Designing a helical minibinder against a Laceyella DUF721 protein

A surface that mixes exposed aromatic rings with lysines and arginines asks a binder to cover large nonpolar faces while leaving nearby positive charges paired or in water. That was the problem posed by this helical site on a DUF721 domain-containing protein from Laceyella.

Target sequence: MAKYRFWIQKWIEQAHTPAAATWFGQAEWRVERQQIEVVFANPAVWQMARERELDSLIAKYYRRITGQEVPVRLTFRGERGTDHL

Starting binder, 93 residues: SRHIRRVKRRFRRFLRRFFRELFREFPELREQEEEFEEEGEEAIEEAEEDLLKLLEELEKKHEYDEEDEEELFDEMMAKVFRVLFRKFERVMQ

Predicted complex (target, then binder):
């Protein structure tokens, strides 16, 4: 899990913005059944990630590194999580 | 081509920084440092032919500019990272 994050983070830092280190540092990565979920605890960082289409960037660089296409989801897990799932 | 040499030089600087960070994050890889560096350099040289083809196509469309340099750099990233990530996976299981 951390291994994919490191490589994708460094690519996005180089190609787009060094701020990616902060975004990824504040998120939990989950890789399950060939799906990547990036879970944010900070709503401002989550909104910024959505505006920058971070899910598309992660999917792009994951494919370029591994040759595989996987869905990427950006989710927010605040203290007031409504679902308690 | 001077454009390819510039991209390679810039990429080598990036790769040195990248390796410092990689070995800091994954200290168990330090035993393989020389192999990572060798495979990285080999991948750079192997990618050069593809970069030359891409450069030729770009120059047919317009005069070479900074966006073209970034496109070449990104292509080298793709080629080299794929090789290095495969090695990383083998070492890490």
């Amino acid at each position: 899990m951390a291994k994919y994050r490191f490589w994708i983070q460094k690519w996005i830092e180089q190609a787009h913005t060094p701020a990616a280190a902060t975004w990824f540092g504040q998120a939990e990565w989950r890789v399950e059944r060939q799906q990547i979920e990036v879970v944010f605890a900070n709503p401002a960082v989550w909104q910024m990630a959505r505006e920058r289409e971070l899910d598309s960037l992660i999917a792009k660089y994951y494919r370029r590194i591994t040759g595989q296409e996987v869905p990427v989801r950006l989710t927010f897990r605040g203290e007031r999580g409504t679902d308690h799932l | 081509s001077r454009h390819i040499r510039r991209v390679k030089r810039r990429f080598r600087r990036f790769l040195r920084r990248f390796f410092r960070e990689l070995f800091r994050e994954f200290p168990e890889l330090r035993e393989q440092e020389e192999e990572f560096e060798e495979e990285g350099e080999e991948a750079i040289e192997e990618a050069e032919e593809d970069l030359l083809k891409l450069l030729e196509e770009l120059e047919k469309k317009h005069e070479y500019d900074e966006e073209d340099e970034e496109e070449l750099f990104d292509e080298m990233m793709a080629k080299v990272f794929r090789v290095l990530f495969r090695k990383f996976e083998r070492v890490m299981q």

Every structure and every effect on binding described here was computed, and none was measured.

The target's first helix presented the aromatics Y4, F6, W7 and W11 among K3, R5, K10 and Q14, with R64, I65 and T66 alongside. The starting binder laid helix 1 along the target's F6, K10 and Q14, and helix 3 across its W7, W11 and R64. Each design was made from the best one so far, the incumbent.

1. F18V, E21D, L22F and F26Y were together predicted to be beneficial. On binder helix 1, V18 kept the target's F6 but gave up W7 and K10, while F22 put a ring against F6 and W7 where leucine had been. The shorter D21 preserved the salt bridge to target K10, and Y26 in the binder's loop lost steady contact. An aromatic may sit better at 22 than at 18, although no edit was isolated. All four were carried forward.

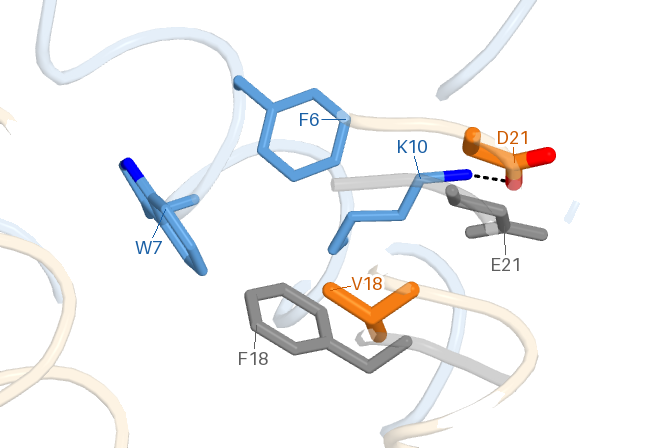
F18V and E21D beside target F6, W7 and K10, with old side chains gray, new ones orange and target residues blue. In every panel, a dashed line is a polar contact in that particular model; the description keeps to bonds found in a majority of the models.

2. V18A, D74W and F81V made predicted binding much weaker. On binder helix 3, F81 had spanned the target's W7, K10 and W11, whereas valine reached W7 and I65. W74 lay against target W11, Q14 and A15, but sacrificed the aspartate's hydrogen bond to W11 and salt bridge to R64. The added bulk apparently could not replace the central ring and those polar links.

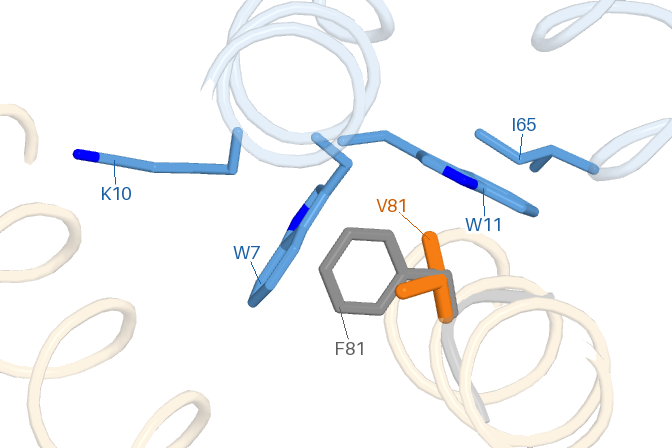
F81V with target W7, K10, W11 and I65.

3. The calculation strongly disfavored V18F, A78E and F85E. Binder F18 recovered its original contacts, and E78 reached the target's R64 as well as W11. E85 gained a hydrogen bond to target Y4, but placed a carboxylate against W7 and I65 where a phenyl ring had been. Stripping water from acids beside such nonpolar groups was probably costly.

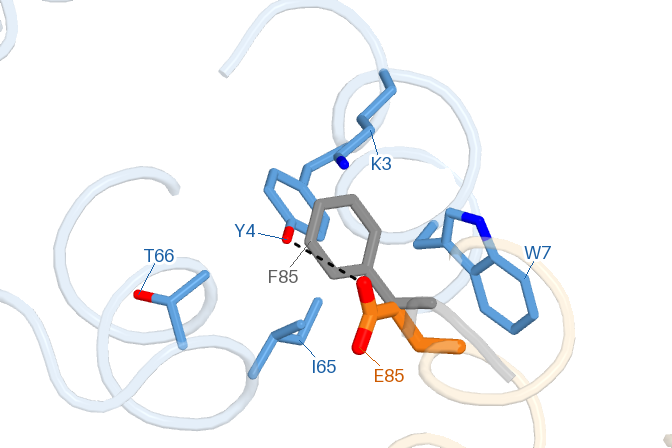
F85E among target K3, Y4, W7, I65 and T66.

4. E75Q, M77W and L84I, all on helix 3, were predicted to be strongly deleterious. Neutralizing binder E75 removed its salt bridge to target R64. W77 and I84 kept their predecessors' partners, yet binder D74 lost its hydrogen bond to target W11, and F81 lost target K10. The new shapes may have unseated the helix, compounding the lost charge pair.

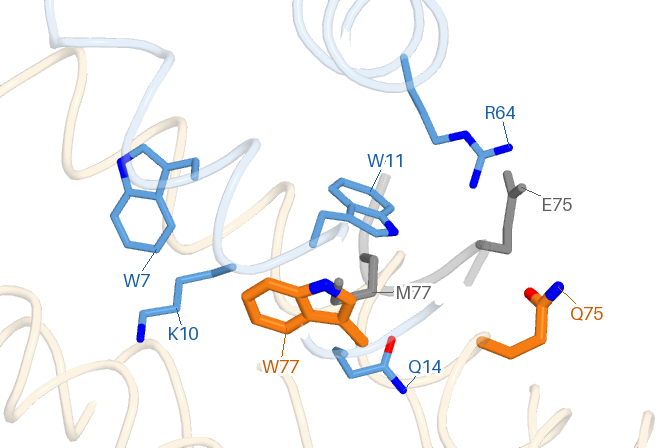
M77W and E75Q with target W7, K10, W11, Q14 and R64.

5. With D21T, F22Y and E25Y, predicted binding was far weaker. The incumbent's D21 and E25 had paired with the target's K10 and R5, flanking the contact of F22 with target F6 and W7. Removing both acids from helix 1 is a plausible cause, but the variant could not be placed reliably, so its contacts are unknown.

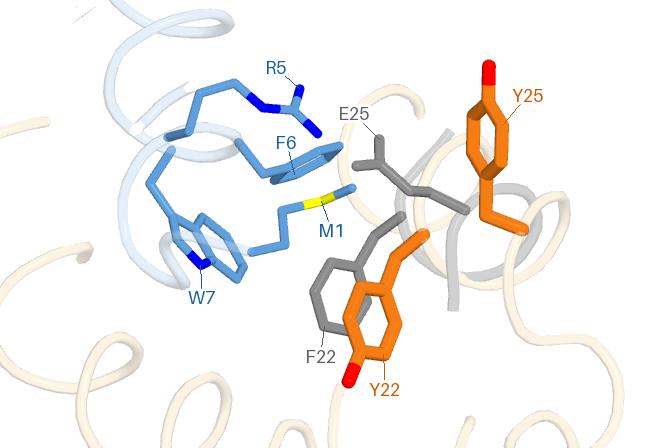
F22Y and E25Y laid onto the earlier design's pose, near target M1, R5, F6 and W7.

6. E46G, F85Y and F88Q were favored by the calculation. Binder Y85 retained the target's K3, Y4, W7 and I65 and extended to T66. Q88 stayed against target K3 and exchanged ring packing for a hydrogen bond to W7, whose indole NH is a natural partner for an amide. Binder V18 also reached target W7, and M92 reached K3. Position 46, on helix 2, had no lasting contact before or after, so the helix 3 edits seem the likelier contributors. This design became the incumbent, with all three edits.

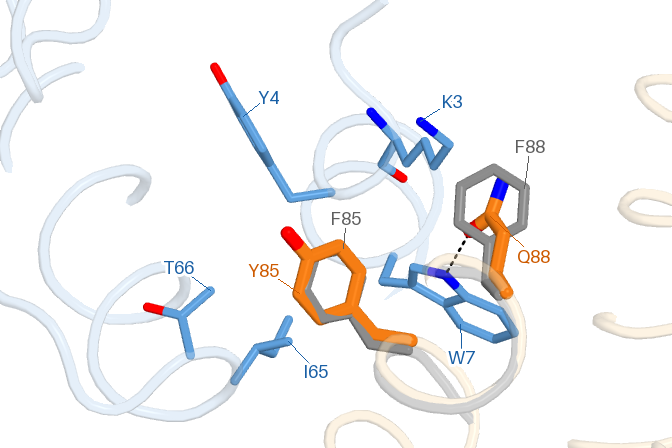
F85Y and F88Q with target K3, Y4, W7, I65 and T66.

7. F22S, Y26F and A78Y weakened predicted binding. Serine at binder position 22 still met the target's F6 but no longer reached W7. F26 picked up target M1 and F6, and Y78 kept alanine's partners, W11 and R64. The extra loop contact seemingly did not compensate for the missing ring at 22.

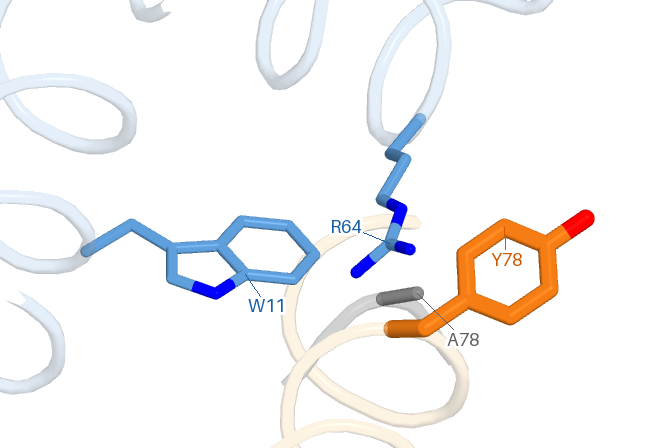
A78Y beside target W11 and R64.

8. V18D, E25F, F73L and F81W were strongly disfavored in the calculation. Binder D18 formed a salt bridge to target K10 but abandoned F6 and W7, while F25 traded its salt bridge to target R5 for packing. L73 lost the target's Q14, and the larger W81 lost I65. A charge beside the aromatic cluster and an oversized central ring are both reasonable suspects.

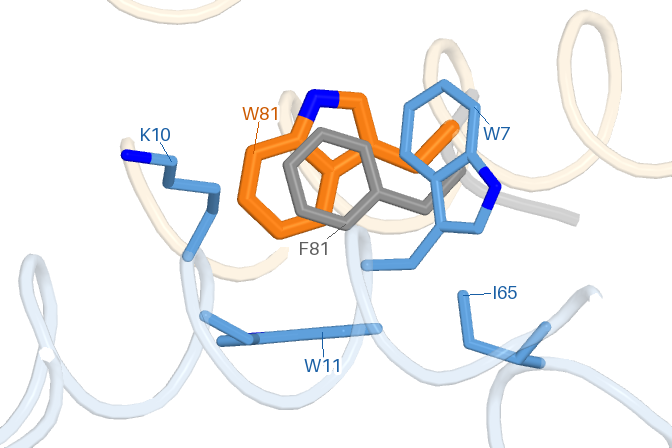
F81W with target W7, K10, W11 and I65.

9. R17F, M77A and F81Y gave much weaker predicted binding. In the incumbent, R17 had only grazed the target's Q14, M77 had covered W11 and Q14, and F81 had touched both W7 and W11. No dependable arrangement emerged for the variant, so disrupted packing around target W11 is only a guess.

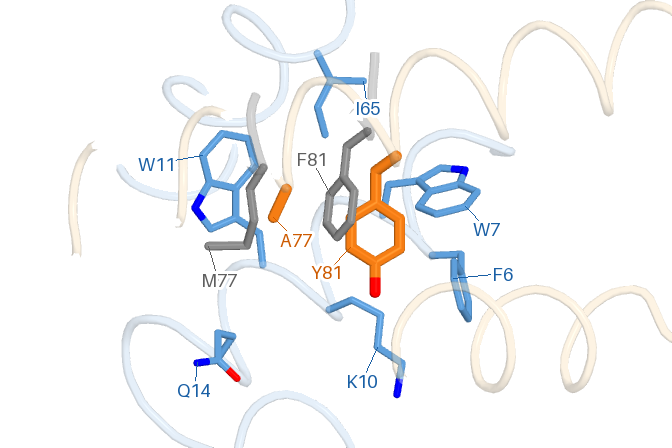
F81Y and M77A laid onto the earlier design's pose, with target F6, W7, K10, W11, Q14 and I65.

10. R10N, F14S, E25Q and F81Y were predicted to be deleterious. Binder position 10 had been marginal and now made no steady contact. S14 hydrogen-bonded to the target's Q14, but that residue lost the cover of binder F14 and F73. Q25 could not keep the salt bridge to target R5, and Y81 held W7, K10 and W11 without I65. Several modest losses may have added up.

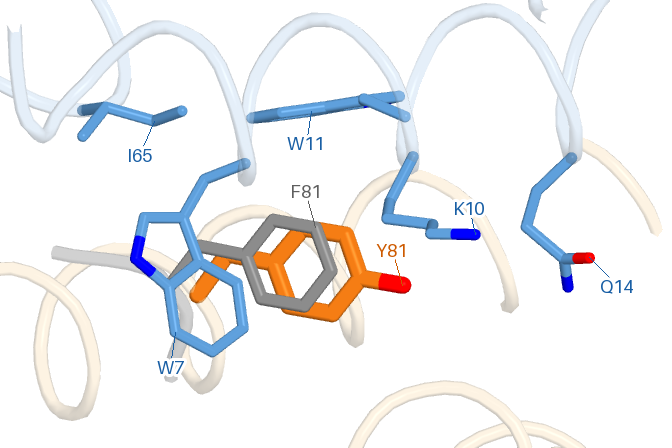
F81Y among target W7, K10, W11, Q14 and I65.

11. Predicted binding fell sharply with F14L, F73I and F81G. Binder L14 and I73 both still met the target's Q14, although M77 no longer did. G81 merely brushed target W7, where phenylalanine had engaged W7, K10, W11 and I65. A cavity in the middle of the interface is the simplest reading.

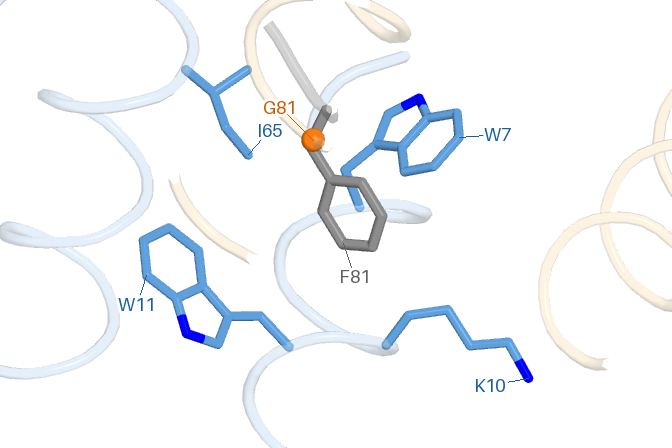
F81G with target W7, K10, W11 and I65.

12. E25L, Y26L and L84H were predicted to be highly deleterious. They removed the binder acid paired with target R5, changed a loop residue that had hardly touched the target, and put a polar imidazole where leucine had rested on target W7. The first and last seem chemically the more serious, but the modelled complex was too uncertain to tell.

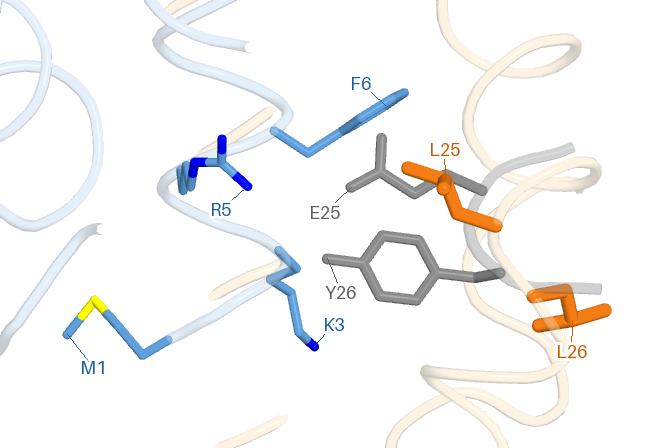
E25L and Y26L laid onto the earlier design's pose, near target M1, K3, R5 and F6.

13. The calculation disfavored V18L, E25D, E75V and L84F. Binder L18 and F84 added bulk without finding new partners. D25, one methylene shorter than glutamate, lost the salt bridge to target R5, suggesting that reach mattered as well as charge. V75 gave up target R64, though binder D74 took over that pairing, and F81 slipped away from target I65.

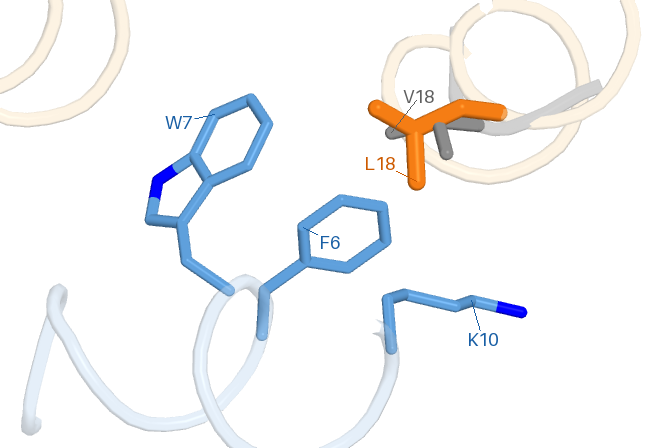
V18L beside target F6, W7 and K10.

14. F14W, F22Q and A78V led to weaker predicted binding. Binder W14 added a hydrogen bond to the target's Q14, Q22 remained against F6 and W7, and V78 against W11 and R64. With these partners preserved, the contacts explain little. An amide may cover the target's rings less well than phenylalanine, and small shifts on helix 3 may have contributed, as F81 lost target I65 and Y85 lost K3.

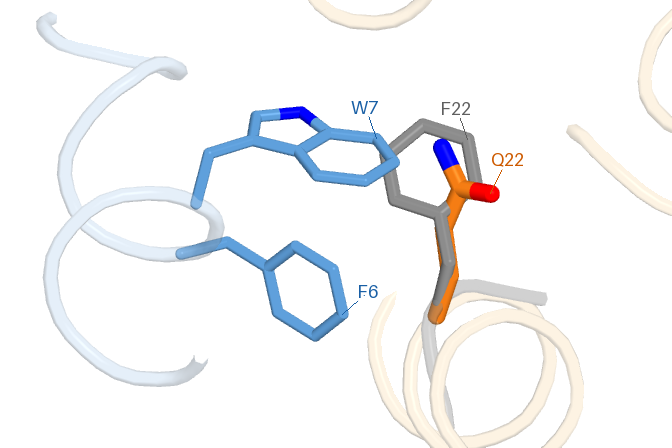
F22Q beside target F6 and W7.

15. V18W, A78D and R86N were heavily disfavored by the calculation. Binder W18 met the same residues as valine with a far larger side chain, and N86 lost only a glancing contact with target T66. D78 set a charge against target W11 and no longer touched R64. Binder D74 and E75 also lost their polar links to those two residues, so crowding at 18 or the clustering of acids may have disturbed helix 3.

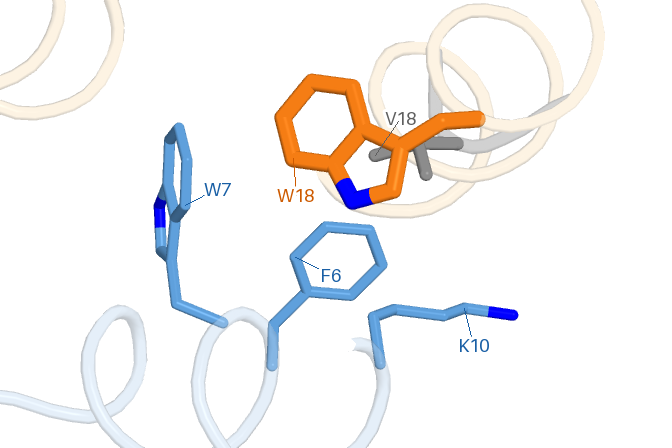
V18W with target F6, W7 and K10.

16. Y26A, A78Q, R82Q and E89V were predicted to be neutral. Binder positions 26 and 89 had been peripheral, and Q78 kept the target's W11 and R64. Q82 reproduced arginine's hydrogen bond to the backbone of target R64 and its contact with I65, neither of which requires a charge. The salt bridge to R64 passed from binder E75 to D74. The incumbent was retained.

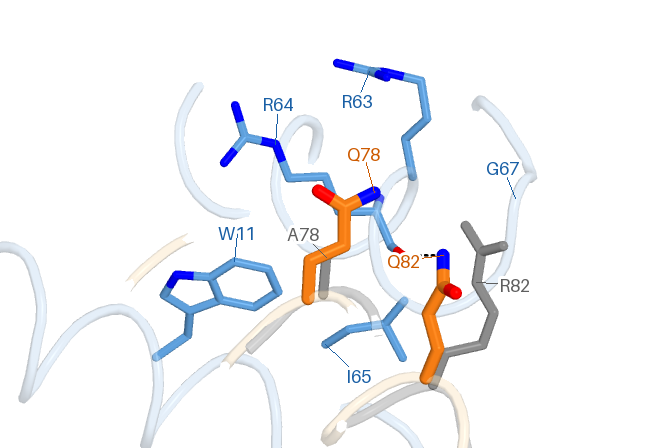
R82Q and A78Q with target W11, R63, R64, I65 and G67.

17. With F14Y, F73G, Q88I and M92W, predicted binding was much weaker. Binder Y14 gained a hydrogen bond to the backbone of target K10, but G73 lost Q14, I88 could not hydrogen-bond to W7, and W92 scarcely reached K3. Glycine may also have loosened helix 3, consistent with neighboring D74 losing its hydrogen bond to target W11.

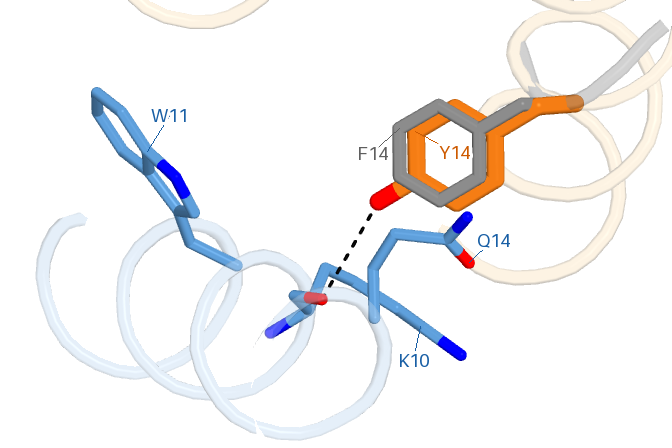
F14Y beside target K10, W11 and Q14.

18. F14D, E75Q and Y85D were predicted to be strongly deleterious. Binder D85 hydrogen-bonded to the target's W7 and the backbone of Y4, but surrendered K3, I65 and T66. Q75 lost the salt bridge to target R64, and while D14 still touched target Q14, binder F73 and M77 no longer did. As in design 3, new hydrogen bonds apparently could not pay for an acid replacing a ring.

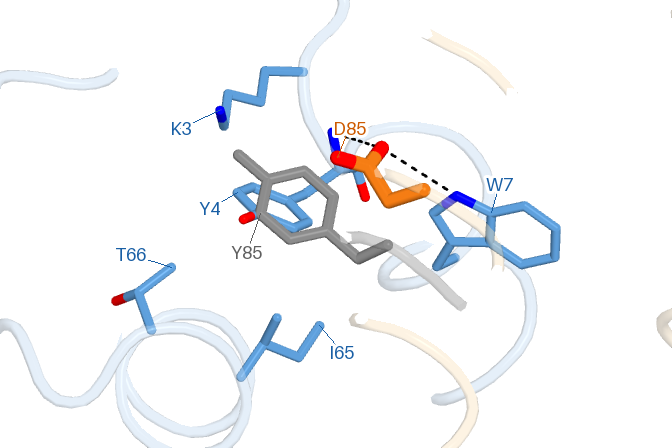
Y85D among target K3, Y4, W7, I65 and T66.

The best design overall was design 6, carrying F18V, E21D, L22F, F26Y, E46G, F85Y and F88Q. Its predicted binding was far stronger than that of the starting binder, and its interface was modelled with confidence.

Final sequence: SRHIRRVKRRFRRFLRRVFRDFFREYPELREQEEEFEEEGEEAIEGAEEDLLKLLEELEKKHEYDEEDEEELFDEMMAKVFRVLYRKQERVMQ

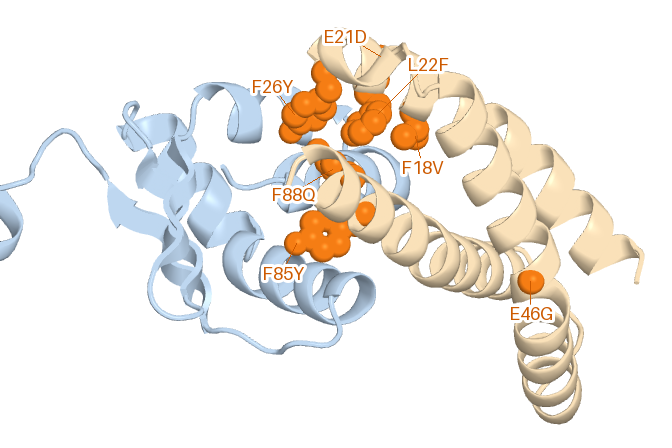
The whole final complex, with the target pale blue, the binder pale orange and side chains that differ from the start as orange spheres.

Because edits always came in groups, the preferences of single positions are inferences. The predictions favor a core of binder aromatics: phenylalanine at 81 against the target's W7, K10, W11 and I65, tyrosine or phenylalanine at 85 over Y4, W7 and I65, and phenylalanine at 22 on F6 and W7, accompanied by a compact valine at 18. Binder M77 and L84 complete the nonpolar cover of the tryptophans, while F14 and F73 shelter the target's Q14.

Around that core, the predictions favor binder acids that reach the target's bases, with D21 for K10, E25 for R5, and E75 or D74 for R64, along with hydrogen-bond partners for the target's indoles, Q88 for W7 and D74 for W11. Binder positions 26, 82 and 89 appeared tolerant, and 78 accepted alanine or glutamine. The calculations argue against shrinking or enlarging F81, polar replacements at 22, acids at 18, 78 or 85 beside the target's rings, and leaving the target's R5 or R64 without an acidic partner.